Scientist: What is the target?

Colleague: It's a general stress protein 17M-like domain-containing protein from Chloroflexota, possibly just one domain of it. The site spans helices, strands and a loop, mixing hydrophobic side chains with charged ones. All structures and outcomes here are computed predictions, not laboratory measurements.

Scientist: The target sequence is MSTYQNPNPQQTPIVAGVFQSENQAKVAVDELRKHNFAHDQIGVAIPEKSQVDSLSQDFMKLGVPQQQASYYESEFNSGHIVVSVRPDGREGEAEHILRDSGGYDQGEKKMGEEPPMKNEGER

The starting minibinder, 93 residues long, is LSPEARALIRAILESEDEEEIARAALRLILRLFALTYEEYAALTRRLRERMGEEAGVTEEEVRRALAEDDWWAGIMLFRRAFRRLRRRVRRAQ

The predicted pose of the binder on its target:
């Protein structure tokens, strides 16, 4: 999980994770609430069928770098849920809860939890 | 609450244009604004006000989610009502 700095000083950084199911996202939210993250600190982006909007632009307005915003859009368009947290100084705890609930981010889990690479080049 | 979230909430609560309401509701669902359950309930009740039972969400469901402080249920009820509004808007076009 990564913490993003927003160039707009009126917005706090966010922590985000991608979830493959609504059930996993619900577990993450429930755990965040149990650990005293207020509901106004928690956001959930839930995909809708026939949605091909530029979600990446919306994330960039929240301070997410373009490359990461494009990643979230790609995951969202694949039917995956994005949970975000305004950590208010508890970045590590928020990241741990999201990861423990099955959340992931681009480049996370470098220790062998890589997305499968297409093995095309050696043929 | 961010200025963008306040604008989306205002559009849902005040607009008489169901397409505008549906677009604003979609943006809230697609991008998480840190809304309280009371805010989600107000939005869901607004959709029920416009659609009645067609919203697919009962007042009892809304009250129960509030009474139990079940924030996830609040989001899901709003999402359900939004899907009904979107269907209605598509049929009107």
């Amino acid at each position: 999980m990564s913490t993003y700095q927003n160039p707009n000083p009126q917005q706090t950084p966010i922590v985000a994770g991608v979830f493959q199911s609504e059930n996993q996202a619900k577990v993450a939210v429930d755990e965040l609430r149990k650990h005293n993250f207020a509901h106004d600190q928690i956001g959930v982006a839930i995909p809708e069928k026939s949605q091909v909007d530029s979600l990446s632009q919306d994330f960039m307005k929240l301070g997410v770098p373009q490359q990461q915003a494009s990643y979230y859009e790609s995951e969202f368009n694949s039917g995956h849920i994005v949970v975000s947290v305004r950590p208010d100084g508890r970045e590590g705890e928020a990241e741990h809860i999201l990861r423990d609930s099955g959340g992931y981010d681009q480049g996370e889990k470098k220790m062998g939890e890589e997305p499968p690479m297409k093995n095309e080049g050696e043929r | 609450l961010s200025p963008e979230a306040r604008a989306l909430i205002r559009a849902i609560l005040e607009s008489e244009d169901e397409e505008e309401i549906a677009r604003a509701a979609l943006r809230l669902i697609l991008r998480l604004f840190a809304l309280t359950y009371e805010e989600y309930a107000a939005l869901t009740r607004r959709l029920r006000e416009r659609m009645g039972e067609e919203a697919g969400v009962t007042e009892e469901e809304v009250r129960r989610a509030l009474a139990e402080d079940d924030w996830w249920a609040g989001i899901m009820l709003f999402r359900r009502a939004f899907r009904r509004l979107r269907r209605r808007v598509r049929r009107a076009q």

Each round is compared with the parent sequence, meaning the best design so far. Is predicted binding preserved in the F33Y variant?

Colleague: Yes, essentially preserved. The binder's Phe33 sits in a loop and only grazes target Ile42. Tyrosine does the same, and its added hydroxyl finds no partner on the target. The parent sequence stays.

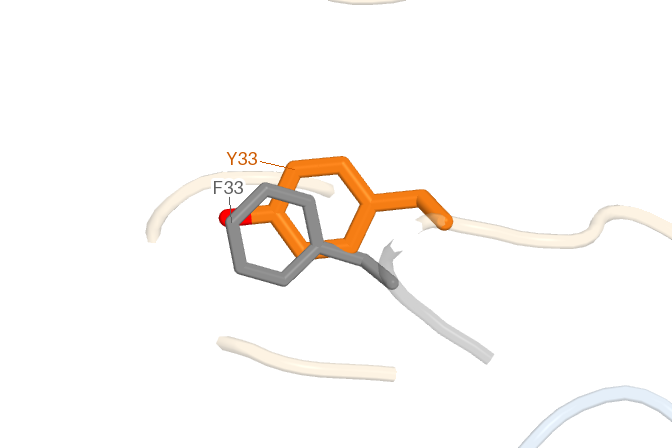
F33Y, with the old side chain gray and the new one orange; target residues, blue in close-ups, are too distant to appear here. These views use one predicted model apiece and draw its polar contacts as dashes; the text counts only contacts that most of the models share.

Scientist: Would D69E with R79K be expected to raise or lower binding?

Colleague: Lower it, most likely. The binder's loop residue Asp69 forms a salt bridge with target Arg33, which the longer glutamate fails to hold. In helix 5, binder Arg79 pairs with target Glu22 and Glu48 and lies against Ile46; lysine keeps Glu48 but loses the other two. Both swaps preserve charge, so reach and shape seem to matter, though I can't divide the blame. Neither is kept.

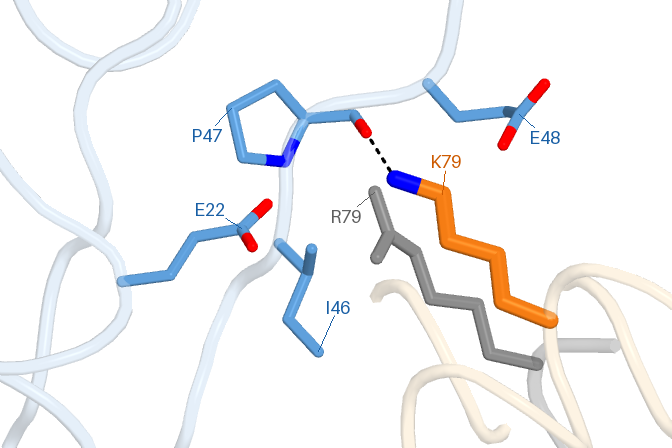
R79K beside target Glu22, Ile46, Pro47 and Glu48.

Scientist: Up, down, or flat: predicted binding after L30T?

Colleague: Up, by a lot. Leu30, in the binder's helix 2, rests on target Phe76. Threonine keeps that contact and adds target Glu48 and Val52. A smaller, partly polar side chain plausibly fits better against this largely polar target loop. L30T enters the parent sequence.

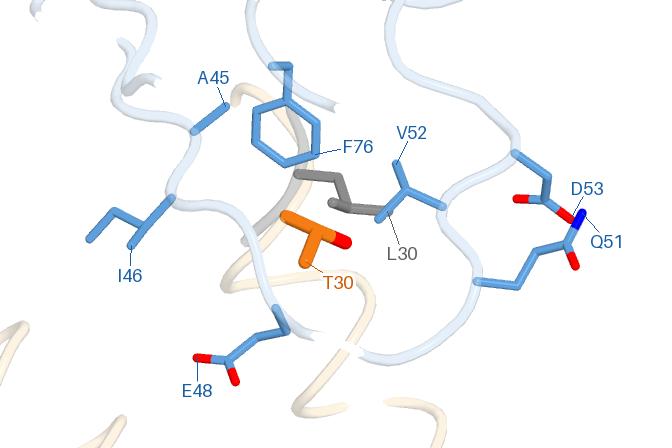
L30T with target Glu48, Val52, Phe76 and their neighbours.

Scientist: Is modelled binding preserved with R31G and Y37L together?

Colleague: Preserved and greatly improved. The binder's loop residue Arg31 pairs with target Asp58, but also sits near the positive target Lys61. Glycine only brushes the surface, while binder Arg27 picks up a salt bridge to Asp58 and a hydrogen bond to target Ser54. In helix 3, binder Tyr37 leans on target His39; leucine makes no steady contact, and binder Thr36 meets His39 instead. Less repulsion or a more pliable loop could explain the gain, but neither swap is isolated. Both carry forward.

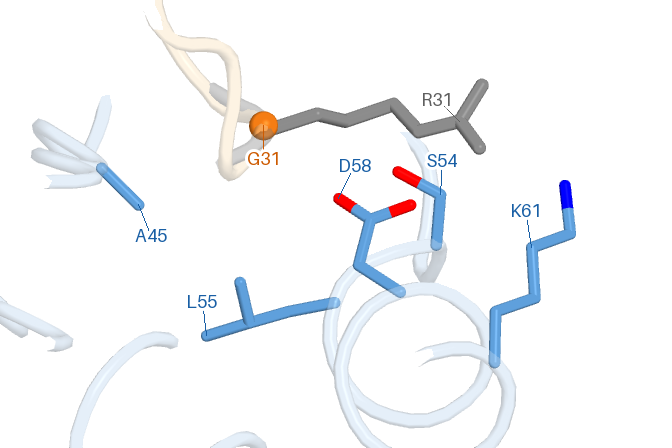
R31G near target Ala45, Ser54, Leu55, Asp58 and Lys61.

Scientist: Relative to that parent sequence, should I expect I29K with T30L to raise or lower binding?

Colleague: Lower it, most likely, and sharply. Ile29, in the binder's helix 2, nestles against target Ile46, and their backbones share a hydrogen bond. Lysine still bonds to that backbone and gains a salt bridge with target Glu48, but loses the hydrophobic contact with Ile46. Binder Leu30 gives up threonine's contacts with target Glu48 and Gln51. Undoing the earlier favorable swap probably contributes, so the lysine's own cost is unclear. Both are dropped.

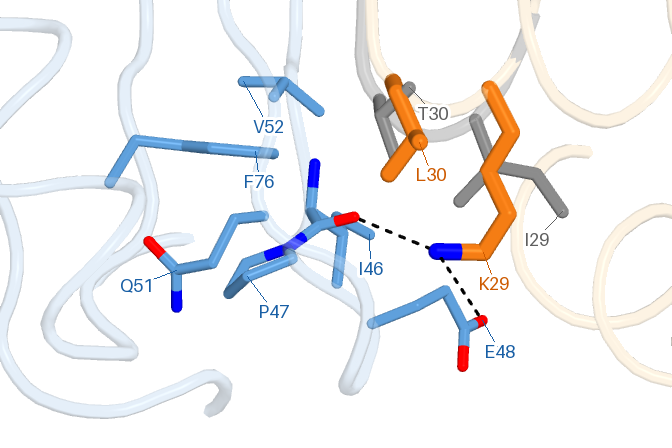
T30L and I29K with target Ile46, Glu48, Gln51, Val52 and Phe76.

Scientist: Up, down, or flat: computed binding after L32F?

Colleague: Down. From the binder's loop, Leu32 reaches into a pocket lined by target Gly43, Leu55, Phe59 and Ser84, and makes a backbone hydrogen bond to target Asp58. Phenylalanine adds target Ala45, Leu62 and Val82 but lets go of Asp58. The links from binder Glu4 to target Lys61 and from binder Arg27 to target Ser54 also disappear. Accommodating the ring may shift its surroundings in this parent sequence. Leucine stays.

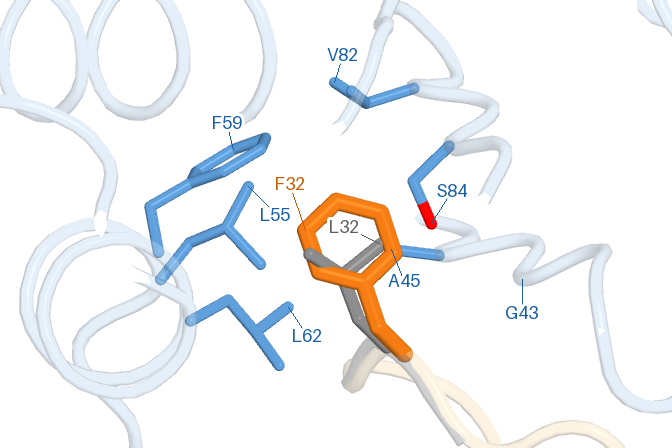
L32F among target Gly43, Ala45, Leu55, Phe59, Leu62, Val82 and Ser84.

Scientist: Does the R79F variant preserve predicted binding?

Colleague: No, it's reduced. Phenylalanine still touches target Ile46, but cannot replace arginine's salt bridges to target Glu22 and Glu48. This acidic patch appears to need more from helix 5 than hydrophobic contact, and the binder keeps Arg79.

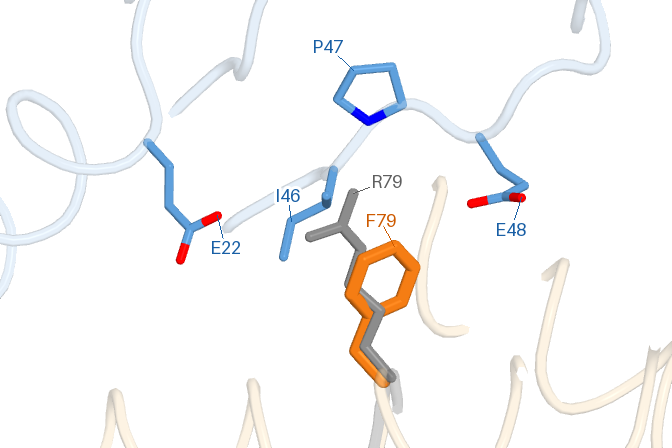
R79F facing target Glu22, Ile46, Pro47 and Glu48.

Scientist: Would E18D with L32P be expected to raise or lower binding?

Colleague: Neither; it would likely leave binding about the same. Binder position 18, in helix 2, has no lasting target contact with either acid. Pro32 holds on to target Leu55, Asp58 and Phe59, while losing Gly43, Ser84 and the backbone hydrogen bond. That bond therefore looks dispensable, and a compact nonpolar residue may be enough here. The parent sequence is unchanged.

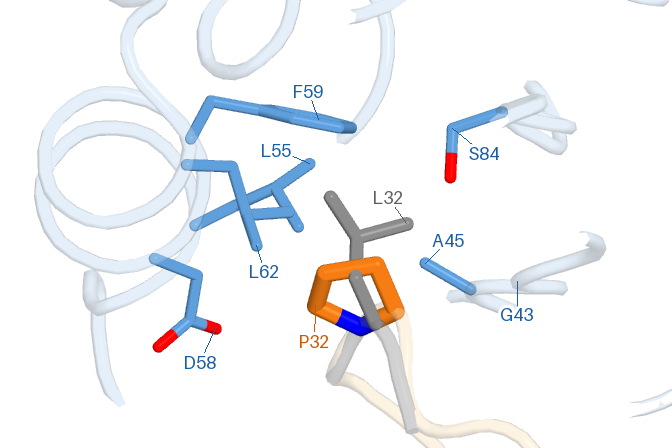
L32P with target Leu55, Asp58, Phe59 and surrounding residues.

Scientist: Up, down, or flat: modelled binding after L26Y and L32Y?

Colleague: Down, steeply. Leu26, in the binder's helix 2, lies against target Glu48 and Gln51, whereas tyrosine merely skims Ser50 and Val52. Binder Tyr32 brings a hydroxyl to the mostly nonpolar pocket, gaining target Leu62 but losing Leu55. Binder Ile29 also loses both its packing and its backbone bond with target Ile46. The two rings may unseat this stretch, though their shares can't be separated. Neither is kept.

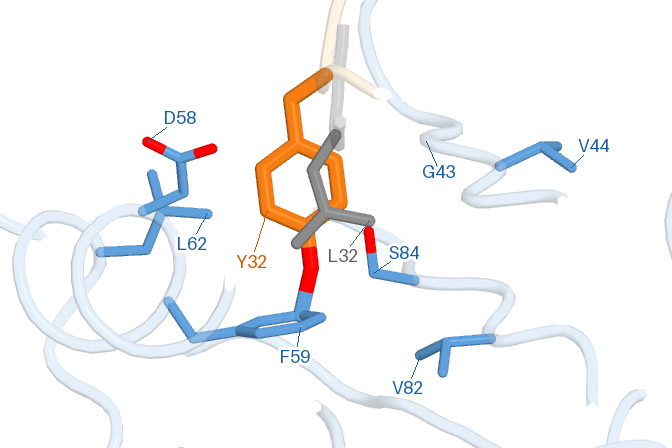
L32Y among target Gly43, Asp58, Phe59, Leu62 and Ser84.

Scientist: Is binding predicted to be preserved with I29F and R83V?

Colleague: No, it's greatly reduced. Binder Phe29 touches target Ile46 and Glu48, but lacks isoleucine's backbone pairing with Ile46. In helix 5, binder Val83 touches Glu48 where arginine forms a salt bridge. Two polar links give way to simple contact, and either loss could account for the fall. The parent sequence stands.

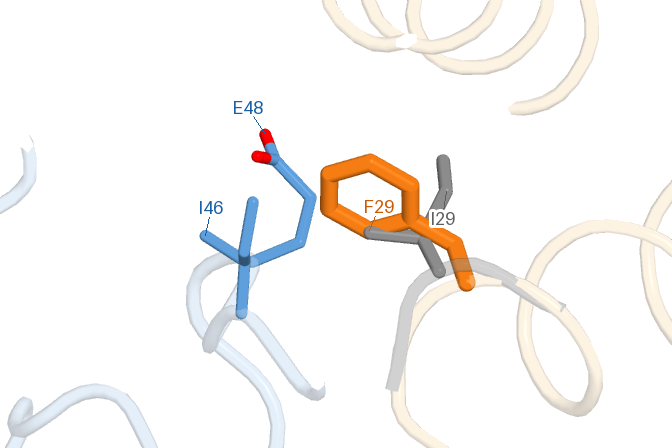
I29F next to target Ile46 and Glu48.

Scientist: Would you expect W71L to raise or lower binding?

Colleague: Raise it, most likely. Trp71, in the binder's helix 5, sits against target Val29, His39, Ile42 and Val44. Leucine keeps the first three and trades Val44 for Arg33. Elsewhere, binder Leu32 gains target Ala45 and Leu62, and binder Leu37 gains a backbone hydrogen bond to His39. My inference is that removing the bulky double ring lets the binder settle more closely. W71L joins the parent sequence.

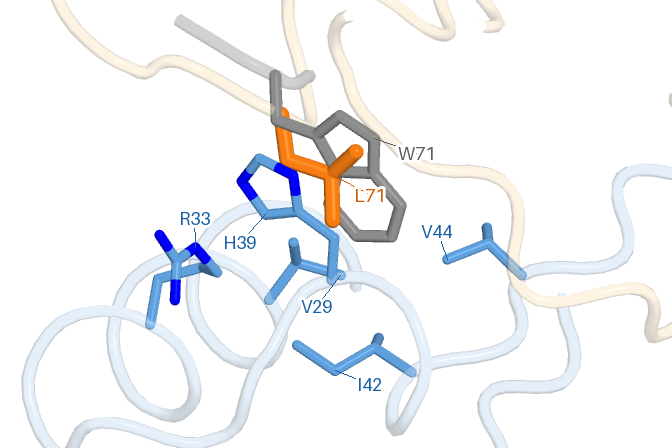
W71L with target Val29, Arg33, His39, Ile42 and Val44.

Scientist: Up, down, or flat: predicted binding after L26G with A34F?

Colleague: Flat. The binder's loop residue Ala34 touches only target Asp40, while phenylalanine also spreads over the target's Gln41, Ile42, Gly43, Leu62, Ser84 and Arg86. Binder Gly26, meanwhile, gives up leucine's contacts with target Glu48 and Gln51. A gain and a loss might cancel, or both swaps might matter little. Neither carries forward.

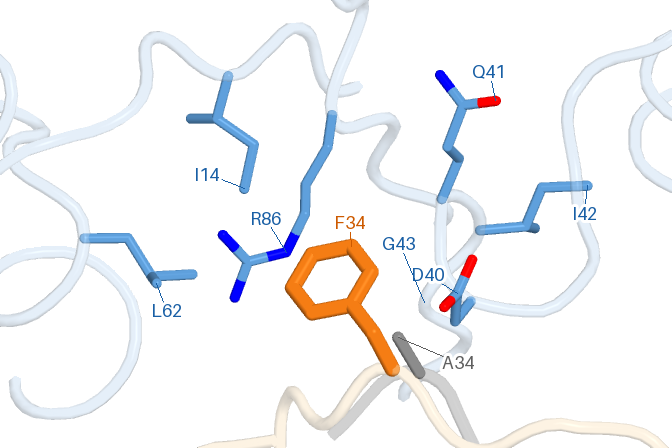
A34F beside target Asp40, Gln41, Ile42, Gly43, Leu62 and Arg86.

Scientist: Is computed binding preserved when L32F accompanies A34F?

Colleague: Yes, essentially preserved. Binder Phe34 covers the same broad patch. Binder Phe32 gains target Val44 and Val82 but loses Asp58 and Leu62. Since L32F alone is unfavorable in the earlier round, Phe34 may be compensating, but the parent sequence now carries Leu71 too, which clouds the comparison. The extra contact brings no net benefit, and both swaps are left out.

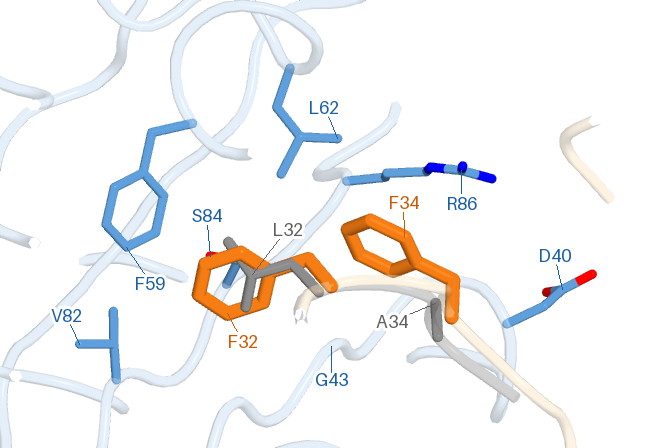
L32F and A34F with target Asp40, Gly43, Phe59, Leu62, Val82, Ser84 and Arg86.

Scientist: Relative to the parent sequence, would W72D be expected to raise or lower binding?

Colleague: Neither; it would likely leave binding unchanged. Trp72, in the binder's helix 5, covers Glu22, Ala25, Lys26 and Val29 on a target helix. Aspartate touches only Lys26 and Val29, and binder Met76 picks up target Ile46. For such a drastic chemical change to pass unnoticed suggests that the ring isn't essential. Trp72 stays all the same.

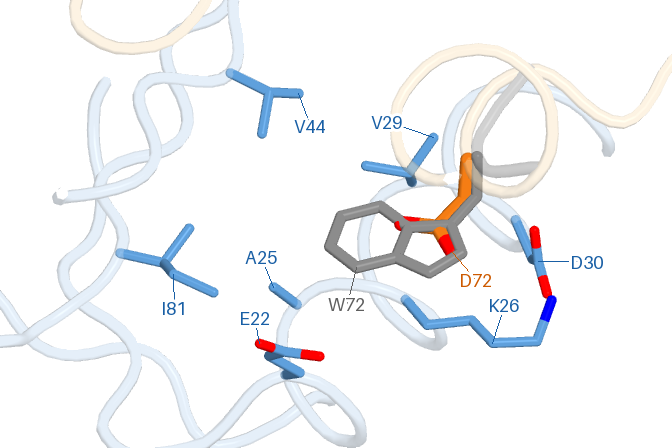
W72D against target Glu22, Ala25, Lys26, Val29 and nearby residues.

Scientist: Up, down, or flat: modelled binding after W72Q?

Colleague: Flat. Glutamine also keeps target Lys26 and Val29 while losing Glu22 and Ala25, and binder Asp70 gains a salt bridge with Lys26. Aromatic, acidic and neutral polar side chains fare alike, so this looks like a tolerant position. The swap isn't adopted.

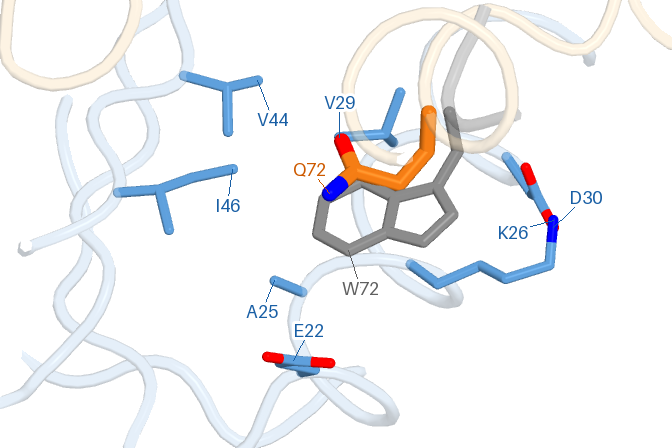
W72Q near target Glu22, Ala25, Lys26, Val29 and Ile46.

Scientist: Is predicted binding preserved in the L37K variant?

Colleague: Yes, it's much the same. At this spot in the binder's helix 3, leucine and lysine both rest against target His39 and make a backbone hydrogen bond to it. That bond needs no particular side chain, and lysine's long carbon stem can probably stand in for leucine. The parent sequence keeps Leu37.

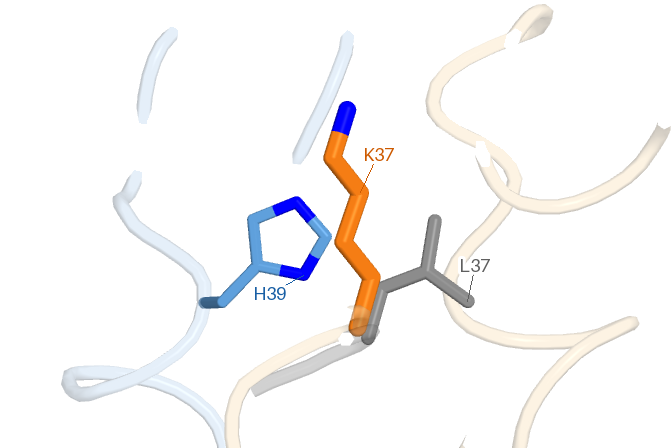
L37K alongside target His39.

Scientist: Should L71Y raise or lower binding in the predictions?

Colleague: Neither, most likely. Like leucine, tyrosine contacts target Val29, Arg33, His39 and Ile42, so a single ring appears to fit. It adds hydrogen bonds to the backbones of His39 and Ile42, but these may only repay the cost of taking its hydroxyl out of water. The binder retains Leu71.

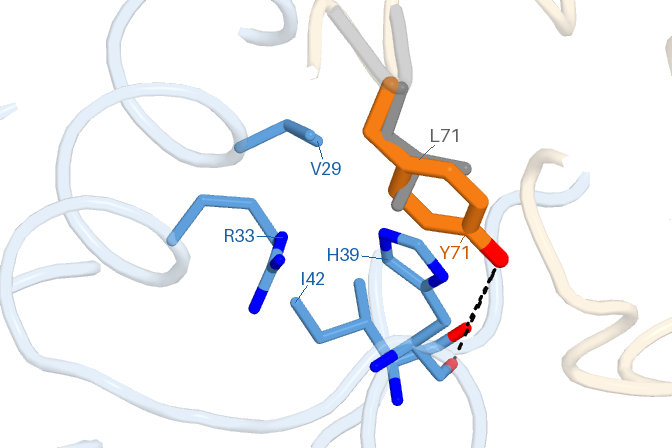
L71Y among target Val29, Arg33, His39 and Ile42.

Scientist: Up, down, or flat: computed binding after L35F?

Colleague: Flat. This binder loop position makes only glancing contact with target His39, whether it holds leucine or phenylalanine. The larger side chain seems to have nothing to engage, and it isn't kept.

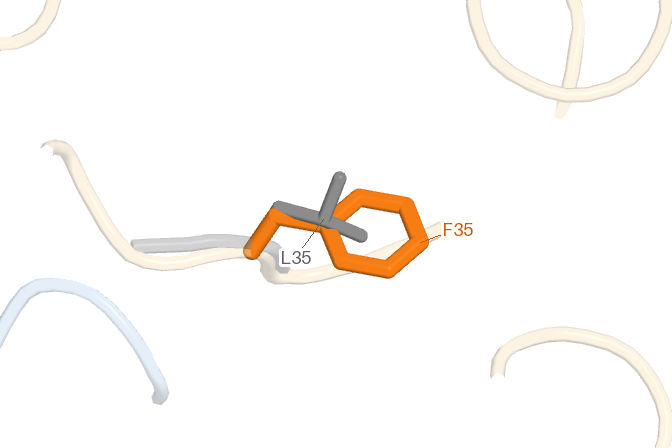
L35F, with no target residue near enough to be drawn.

Scientist: Which design comes out best overall?

Colleague: The one carrying L30T, R31G, Y37L and W71L. It is predicted to bind far better than the start, and its interface is modelled with confidence. Its sequence is LSPEARALIRAILESEDEEEIARAALRLITGLFALTLEEYAALTRRLRERMGEEAGVTEEEVRRALAEDDLWAGIMLFRRAFRRLRRRVRRAQ

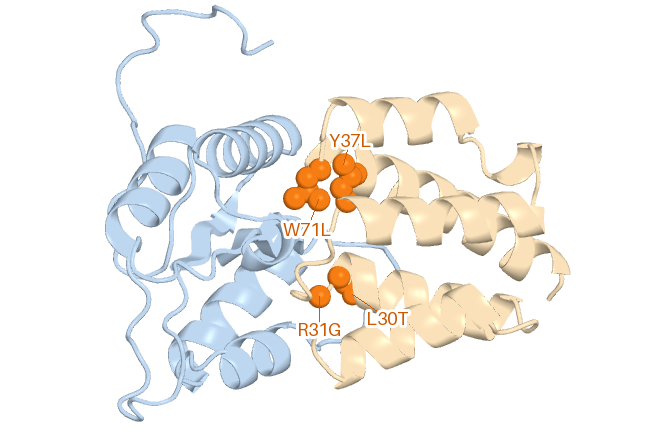
The whole final complex, with the target pale blue, the binder pale orange and the side chains that differ from the start as orange spheres.

Scientist: So what does this target want from a binder?

Colleague: Around the target's Ile46 and Glu48 loop, the predictions favor a small threonine at binder position 30, with Ile29 beside it pairing backbone to backbone. They also favor long, positive side chains from helix 5: binder Arg79 reaches target Glu22, while binder Arg83 and Arg86 pair with Glu48. Of those arginines, only Arg79 is supported by a swap made alone.

The nonpolar patches suit moderate bulk, with binder Leu32 against target Leu55 and Phe59, and leucine or tyrosine at binder position 71 against target Val29 and Ile42. Binder Gly31 and Leu37 are favored as a pair, with binder Arg27 supplying the salt bridge to target Asp58. Binder positions 33, 35 and 72 tolerate the swaps tried, and 37 accepts lysine.

On the binder, the predictions argue against leucine at 30, tryptophan at 71 and phenylalanine at 79, and against combinations that break the Ile29 backbone pairing or shed the salt bridges of Asp69 and Arg79. Aromatic rings at 32 are at best neutral in combination and otherwise accompany a decline. Overall, they favor side chains that fit the space and meet the local charge over ones that simply touch more of the target.